Substitutions in a nanobody against an acyl carrier protein

The target was acyl carrier protein from Hyphomicrobiales, possibly a single domain of it: MTDETTLIPEISDVLESVTNKRVELSPEMNIVNDLGLDSIAVMNFCMALEDRFDISIPLNDMASVVTVADLANTIETLRSNA

The starting nanobody, numbered sequentially along its chain: QVQLQESGGGLVQPGGSLRLSCAASGSISGAAALGWYRQPPGKQREWVATIIAFGLTDYADSVKGRFAISRDNAKNTVYLQMNDLKPEDTAVYYCNADRRGVESWGQGTQVTVSS

Co-folded model of the target and the binder:
């Protein structure tokens, strides 16, 4: 089952929990450029993702993430391998 | 446990450049803040630069525009490119990783800027 499109709503929920603003995410959005996060929000977002999905995202995997789709795919891969 | 090891320090003339490396043995969380600190002779350790998730960076005012922090996507390695070095940049430079308040520190590498 290709899960990245089913994960995107959950990622939106996590983002809302950190920013207190609802942003409807799409797969092609650039995390740095399109979400308007400052450094504190980025760190909180990453930690909240790890908590929500019960994963640890290695630095090397995180460094490859550019878009929301990349993030969703990374989370699904890590969750499946856990 | 993560162990950090700095390299690339040395003696350099004012106006010169050095690149410091910080290699990690073990897995570093992508949610960690990675950074450089320095301790000048007889002074307290001070923050230099930080890199976090998605490549966002920040710098102390005293080094902004002269130093650049980066990391290698394929390695657990963080770099500090130091340009236009000045005698006041002389210090022991330490690499740091911090996740949720749990810090790891390297042993330090000496940078000496002197003619």
């Amino acid at each position: 089952m290709t899960d990245e499109t089913t994960l995107i709503p959950e990622i939106s929920d996590v983002l809302e929990s950190v920013t207190n603003k609802r942003v409807e995410l799409s797969p092609e959005m650039n995390i740095v450029n399109d979400l308007g996060l400052d450094s504190i929000a980025v760190m909180n977002f990453c930690m909240a993702l790890e908590d929500r999905f019960d994963i640890s995202i290695p630095l090397n995997d995180m460094a490859s993430v550019v878009t929301v789709a990349d993030l969703a795919n990374t989370i699904e891969t890590l969750r499946s391998n856990a | 446990q993560v162990q950090l090891q700095e390299s690339g320090g040395g003696l350099v003339q004012p106006g010169g450049s050095l690149r410091l490396s910080c290699a990690a043995s073990g897995s570093i969380s992508g949610a960690a803040a990675l950074g450089w600190y320095r301790q000048p002779p007889g002074k307290q350790r001070e923050w230099v630069a930080t890199i976090i998730a998605f490549g966002l960076t920040d710098y102390a005012d005293s080094v902004k525009g002269r130093f650049a922090i980066s990391r290698d996507n394929a390695k657990n390695t963080v770099y500090l490119q130091m340009n236009d070095l000045k005698p006041e940049d002389t210090a022991v430079y330490y690499c740091n990783a911090d996740r949720r308040g749990v810090e790891s520190w390297g042993q330090g590498t000496q940078v000496t800027v002197s003619s």

Every structure and outcome here was computed, and none was confirmed by experiment.

In round 1, with the starting design as the baseline, Arg99Tyr greatly raised predicted affinity. In the binder's CDR3, arginine had formed a salt bridge with target Glu50, and tyrosine made a hydrogen bond there instead. A less flexible partner may have suited this carboxylate, though the contacts did not explain so large a gain. The variant became the running best.

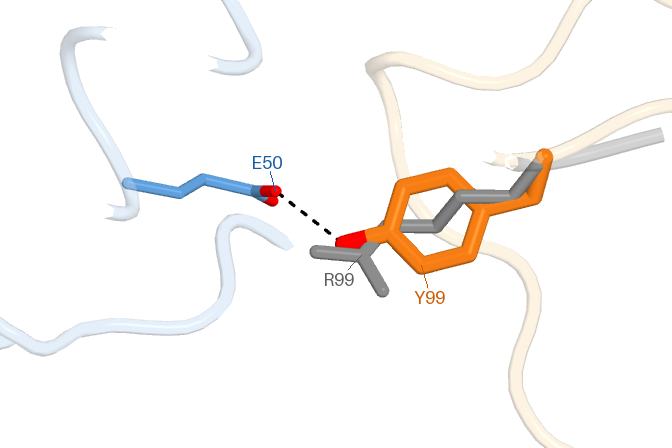
Arg99Tyr beside target Glu50, with the old side chain gray, the new one orange and target residues blue. In every panel, a dashed line is a polar contact in that particular model; the description keeps to bonds found in a majority of the models.

Round 2, Gly30Met + Ala33Ser, roughly matched the running best in the model. In CDR1, Met30 kept the backbone hydrogen bond to target Ile57 and added packing against Cys46, Ile57 and Met62, while Ser33 largely gave up alanine's contact with target Met43. Gains and losses may have cancelled, and neither substitution was kept.

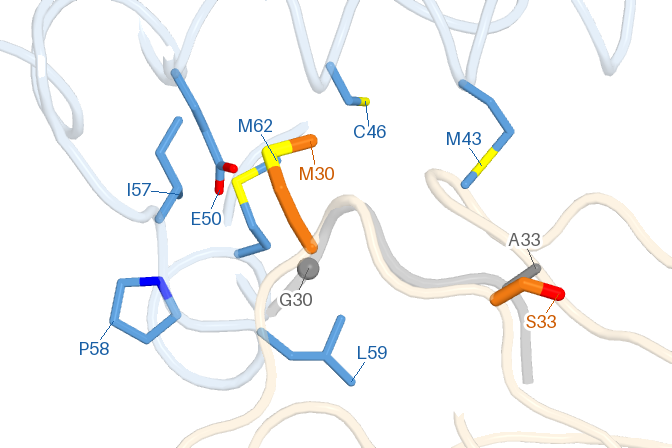
Gly30Met + Ala33Ser among target Met43, Cys46, Ile57 and Met62.

With Ile28Leu in round 3, the complex was predicted to be about as stable as before. Both isomers lay against target Leu59 and shared a backbone hydrogen bond with it, so this CDR1 site apparently accepted either shape. Ile28 stayed.

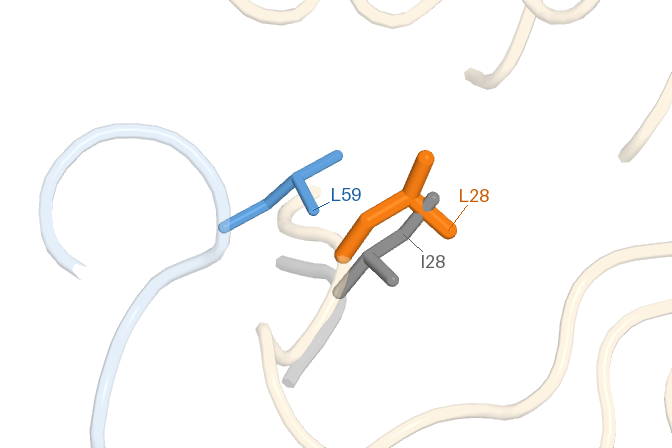
Ile28Leu beside target Leu59.

For predicted binding, Ala33Met + Ile52Val + Gly55Ser in round 4 was beneficial. Met33 reached target Ile40 as well as Met43, while the smaller Val52 in CDR2 left Met43 but kept Ser39 and Val42. Position 55 had no lasting contact either way, and framework Arg71 gained a hydrogen bond to target Asn60. Methionine may have filled space that valine freed, but no substitution was tested alone. All three entered the running best.

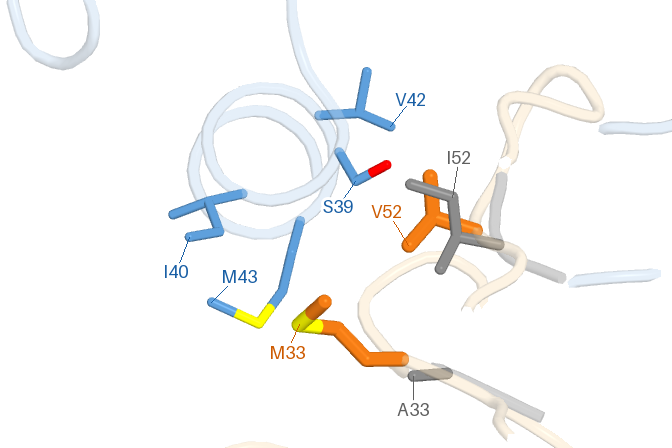
Ala33Met + Ile52Val near target Ser39, Ile40, Val42 and Met43.

In round 5, Thr50Gln + Val52Ser sharply lowered predicted affinity relative to the running best. Gln50 in CDR2 made a new hydrogen bond to target Ser39, but Ser52 lost valine's contact with target Val42, and binder Arg71 lost its bond to Asn60. The new polar contact probably could not repay the lost hydrophobic packing. The pair was dropped.

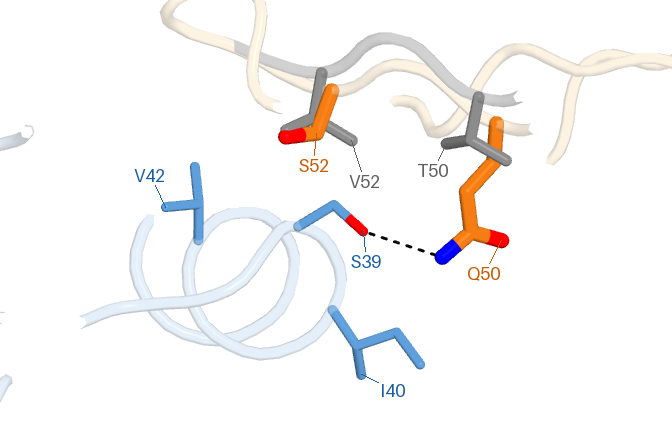
Thr50Gln + Val52Ser near target Ser39, Ile40 and Val42.

Round 6, Ala31Lys, fell far below the running best in the prediction and was discarded. The CDR1 alanine had sat against target Cys46 and Met47. With lysine the model could not place the binder reliably, suggesting that a long, charged side chain did not fit against this nonpolar stretch of helix.

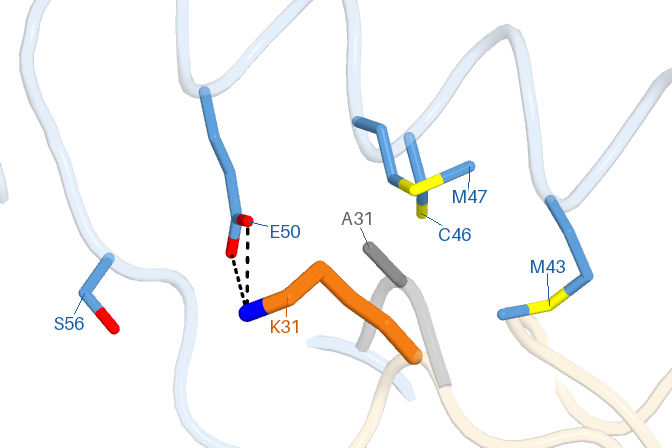
Ala31Lys near target Cys46, Met47 and Glu50.

With Phe54Ile + Thr57Ala in round 7, the modelled complex was much less stable. In CDR2, Phe54 had met target Ile31, Val42, Cys46, Met62 and Val65, whereas Ile54 gained Val32 but lost Cys46 and Val65. Ala57 lost threonine's faint contact with target Ser39. Isoleucine, branched close to the backbone, may have fitted the hydrophobic patch poorly, although the effects were not separated. Neither was kept.

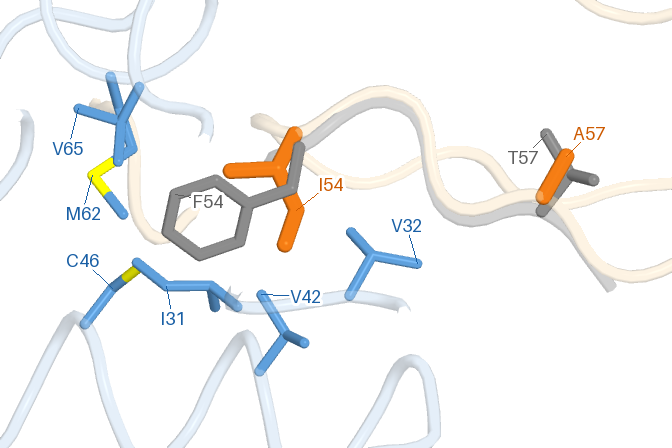
Phe54Ile + Thr57Ala with target Ile31, Val32, Val42, Cys46, Met62 and Val65.

Leu34Met + Tyr99Ala, in round 8, was detrimental to predicted binding and was set aside. Binder position 34 only grazed target Leu59 with either side chain. Ala99 lost tyrosine's hydrogen bond and packing with target Glu50, and binder Ser29 lost its bond to the same glutamate, which made position 99 the likelier cause.

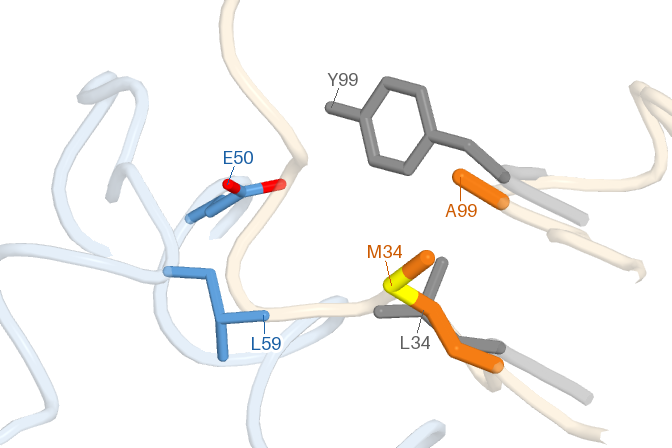
Leu34Met + Tyr99Ala with target Glu50 and Leu59.

Against the running best, Val52Asp + Arg100Phe in round 9 greatly reduced predicted affinity. Arg100 in CDR3 had formed salt bridges with target Glu50 and Asp51, lain along Met47 and hydrogen-bonded to its backbone. The variant had no dependable binding geometry and was dropped. Losing that positive charge, or placing a carboxylate beside target Val42, could each have been responsible.

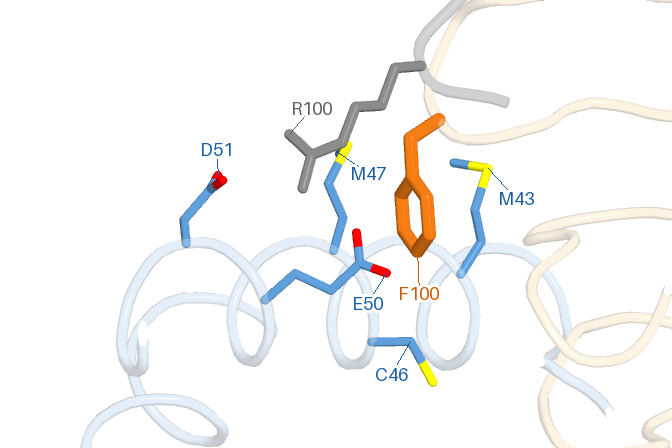
Arg100Phe, laid onto the earlier design's pose, near target Met47, Glu50 and Asp51.

Round 10, Ile28Met, underperformed the running best by a wide computed margin. Methionine retained both the packing and the backbone hydrogen bond with target Leu59, although binder Arg71 lost its bond to target Asn60. The contacts did little to explain the size of the drop. Ile28 stayed.

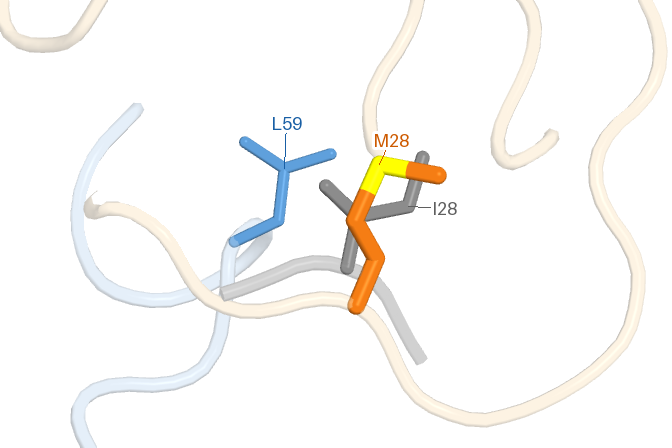
Ile28Met beside target Leu59.

With Asp58Thr + Tyr99Ala + Arg100Pro in round 11, the complex was predicted to be far less stable. Binder position 58 still only brushed target Ser39. Pro100 touched target Met47 but lost arginine's salt bridges and hydrogen bond, while Ala99 and binder Ser29 lost their hold on Glu50. Stripping the target's acidic patch of its partners probably drove the decline, and the set was discarded.

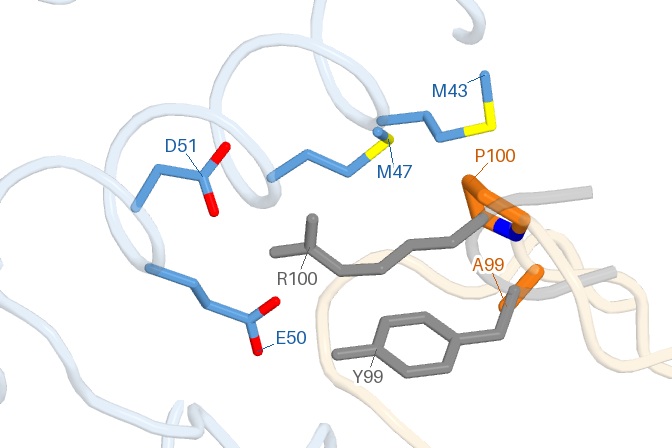
Tyr99Ala + Arg100Pro near target Met47, Glu50 and Asp51.

For modelled binding, Ser29Arg + Tyr99Phe in round 12 was detrimental. Arg29 in CDR1 replaced serine's hydrogen bond to target Glu50 with a salt bridge and also bonded to target Ser56. Phe99, lacking the hydroxyl, lost its hydrogen bond and scarcely reached Glu50. Either substitution could have carried the cost, and neither was kept.

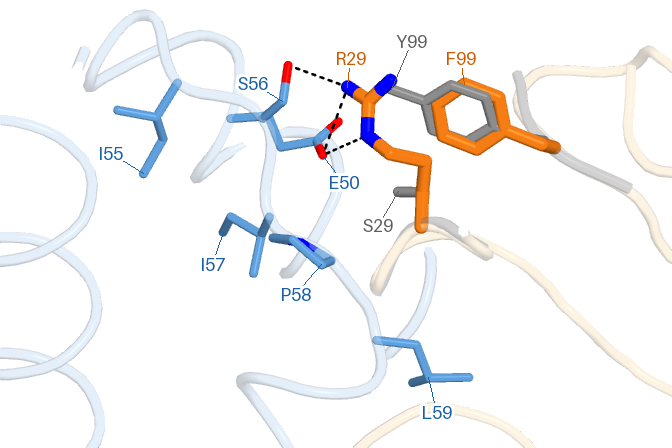
Ser29Arg + Tyr99Phe near target Glu50 and Ser56.

In round 13, Phe54Leu + Leu56Ile raised predicted affinity over the running best. Leu54 gave up target Val42 and Cys46, kept Ile31, Met62 and Val65, and gained Val32. Binder Ile56 added target Val32 and Ser39 to leucine's contacts with Asp38 and Val42. The two aliphatic side chains seemed to share the surface well, with no need for an aromatic ring. Together they entered the running best.

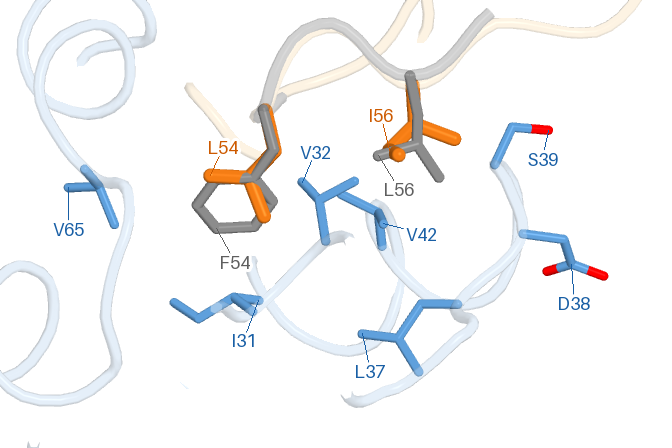
Phe54Leu + Leu56Ile among target Ile31, Val32, Asp38, Ser39, Val42 and Val65.

Round 14, Ala53Val, trailed the running best in the model. Alanine in CDR2 had touched target Met62, and valine reached Val42 and Leu59 as well. However, binder Leu54 lost Met62 and Ile56 lost Val32, so the extra bulk probably displaced its neighbors. Ala53 stayed.

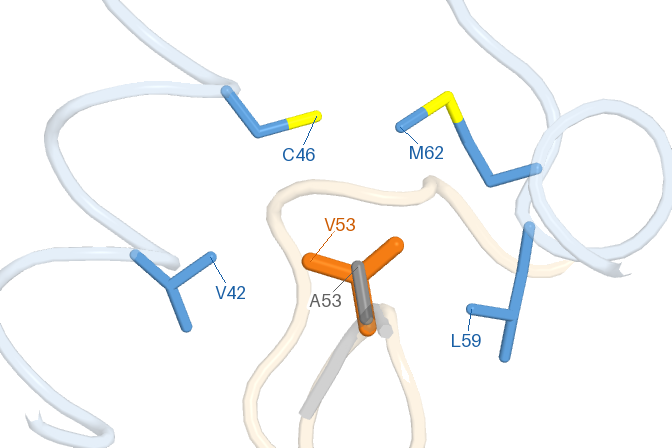
Ala53Val among target Val42, Leu59 and Met62.

With Ser29Arg + Asp58Glu in round 15, the computed complex was much less stable. Arg29 again engaged target Glu50 and Ser56. The longer Glu58 in CDR2 turned a faint contact with target Ser39 into packing and a hydrogen bond to its backbone, but came close to target Asp38. Charge repulsion was plausible, though Arg29 had now appeared in two weaker variants. The pair was dropped.

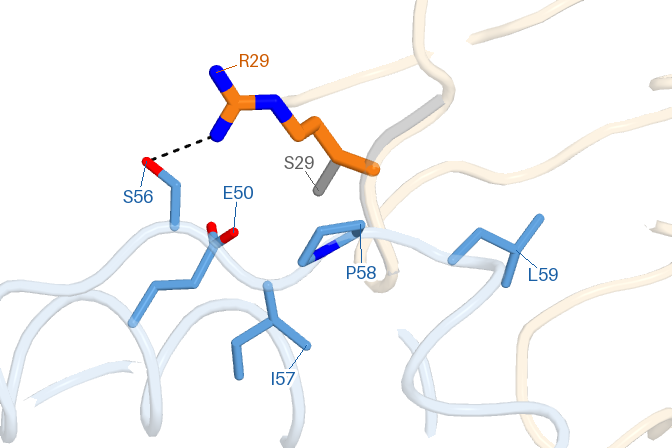
Ser29Arg near target Glu50 and Ser56.

Ala31Ser + Val52Ile + Leu54Phe, in round 16, was strongly detrimental to predicted binding. Ser31 traded packing against target Cys46 and Met47 for a hydrogen bond to Glu50. Ile52 regained target Met43 and Phe54 regained Val42 and Cys46, but binder Ile56 lost Asp38 and Ser39. Both restored residues had served in earlier designs, so the cause may have been the polar Ser31 or crowding in the altered CDR2. None was kept.

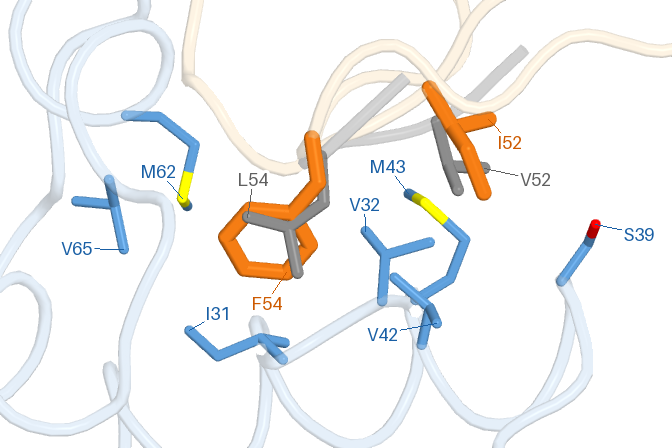
Val52Ile + Leu54Phe among target Ile31, Val42, Met43, Met62 and Val65.

In round 17, Ile28Met + Gly30Ile lowered predicted affinity far below the running best. Met28 kept its backbone bond to target Leu59 but lost the packing. Ile30 kept its own to target Ile57 and added contacts with Cys46, Ile57, Leu59 and Met62, while binder Ala53 and Leu54 lost Met62. Ile30 may have competed with CDR2, but Met28 had already fared badly alone. Both were discarded.

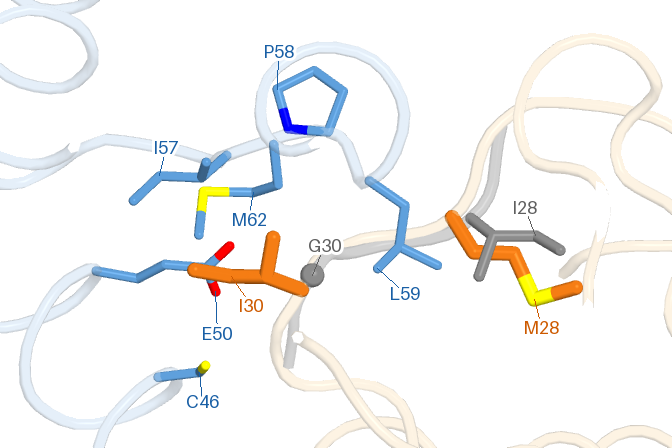
Ile28Met + Gly30Ile near target Cys46, Ile57, Leu59 and Met62.

Round 18, Ala31Tyr, was predicted to underperform the running best severely and was dropped. As with lysine, the model found no reliable placement for the binder. The space that alanine occupied against target Cys46 and Met47 was probably too tight for a ring.

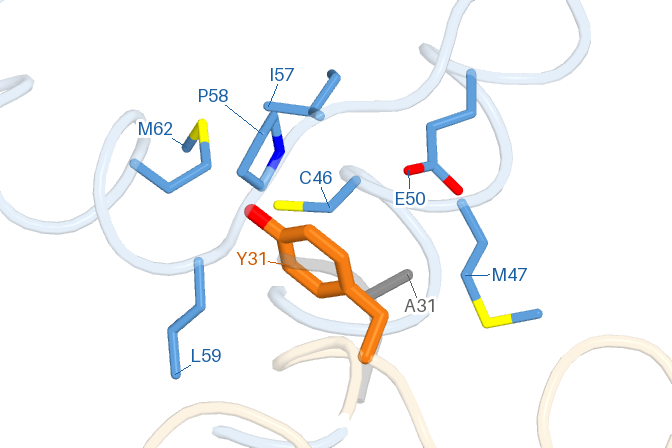
Ala31Tyr near target Cys46, Met47 and Glu50.

The best design overall came from round 13 and carried Ala33Met + Ile52Val + Phe54Leu + Gly55Ser + Leu56Ile + Arg99Tyr. It was predicted to bind far better than the start, with a confidently modelled interface.

Its sequence: QVQLQESGGGLVQPGGSLRLSCAASGSISGAAMLGWYRQPPGKQREWVATIVALSITDYADSVKGRFAISRDNAKNTVYLQMNDLKPEDTAVYYCNADYRGVESWGQGTQVTVSS

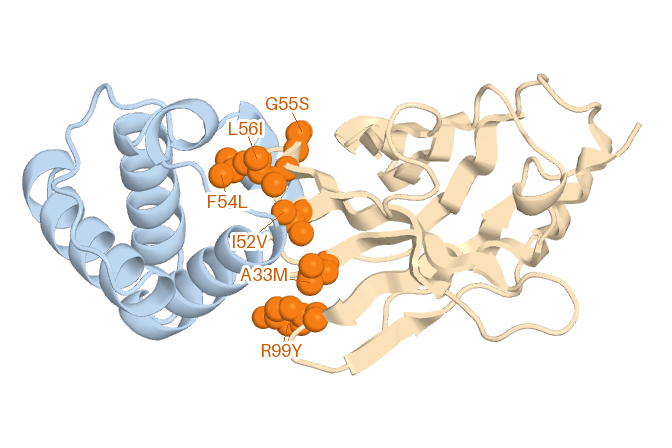
The final complex, with the target pale blue, the binder pale orange and side chains that differ from the start as orange spheres.

On the hydrophobic part of this target, the predictions favored fitted nonpolar side chains: binder Leu54 and Ile56 across target Ile31, Val32, Val42, Met62 and Val65, with Val52 against Val42 and Met33 against Met43. They favored small alanines at binder position 31, against Cys46 and Met47, and at 53, against Met62. Binder Ile28 and Gly30 supplied backbone hydrogen bonds to target Leu59 and Ile57, with leucine tolerated at 28 and framework Arg71 bonding to target Asn60. At the acidic patch, the favored partners were binder Tyr99 and Ser29, hydrogen-bonded to Glu50, and Arg100, bridging Glu50 and Asp51.

The predictions disfavored bulk at binder positions 31 and 53 and methionine at 28. On the less certain evidence of combined substitutions, they also disfavored polar residues at 52, arginine at 29, glutamate at 58 near target Asp38, and removal of Tyr99 or Arg100. Added contacts were no guarantee of better predicted binding, especially when neighboring residues lost theirs.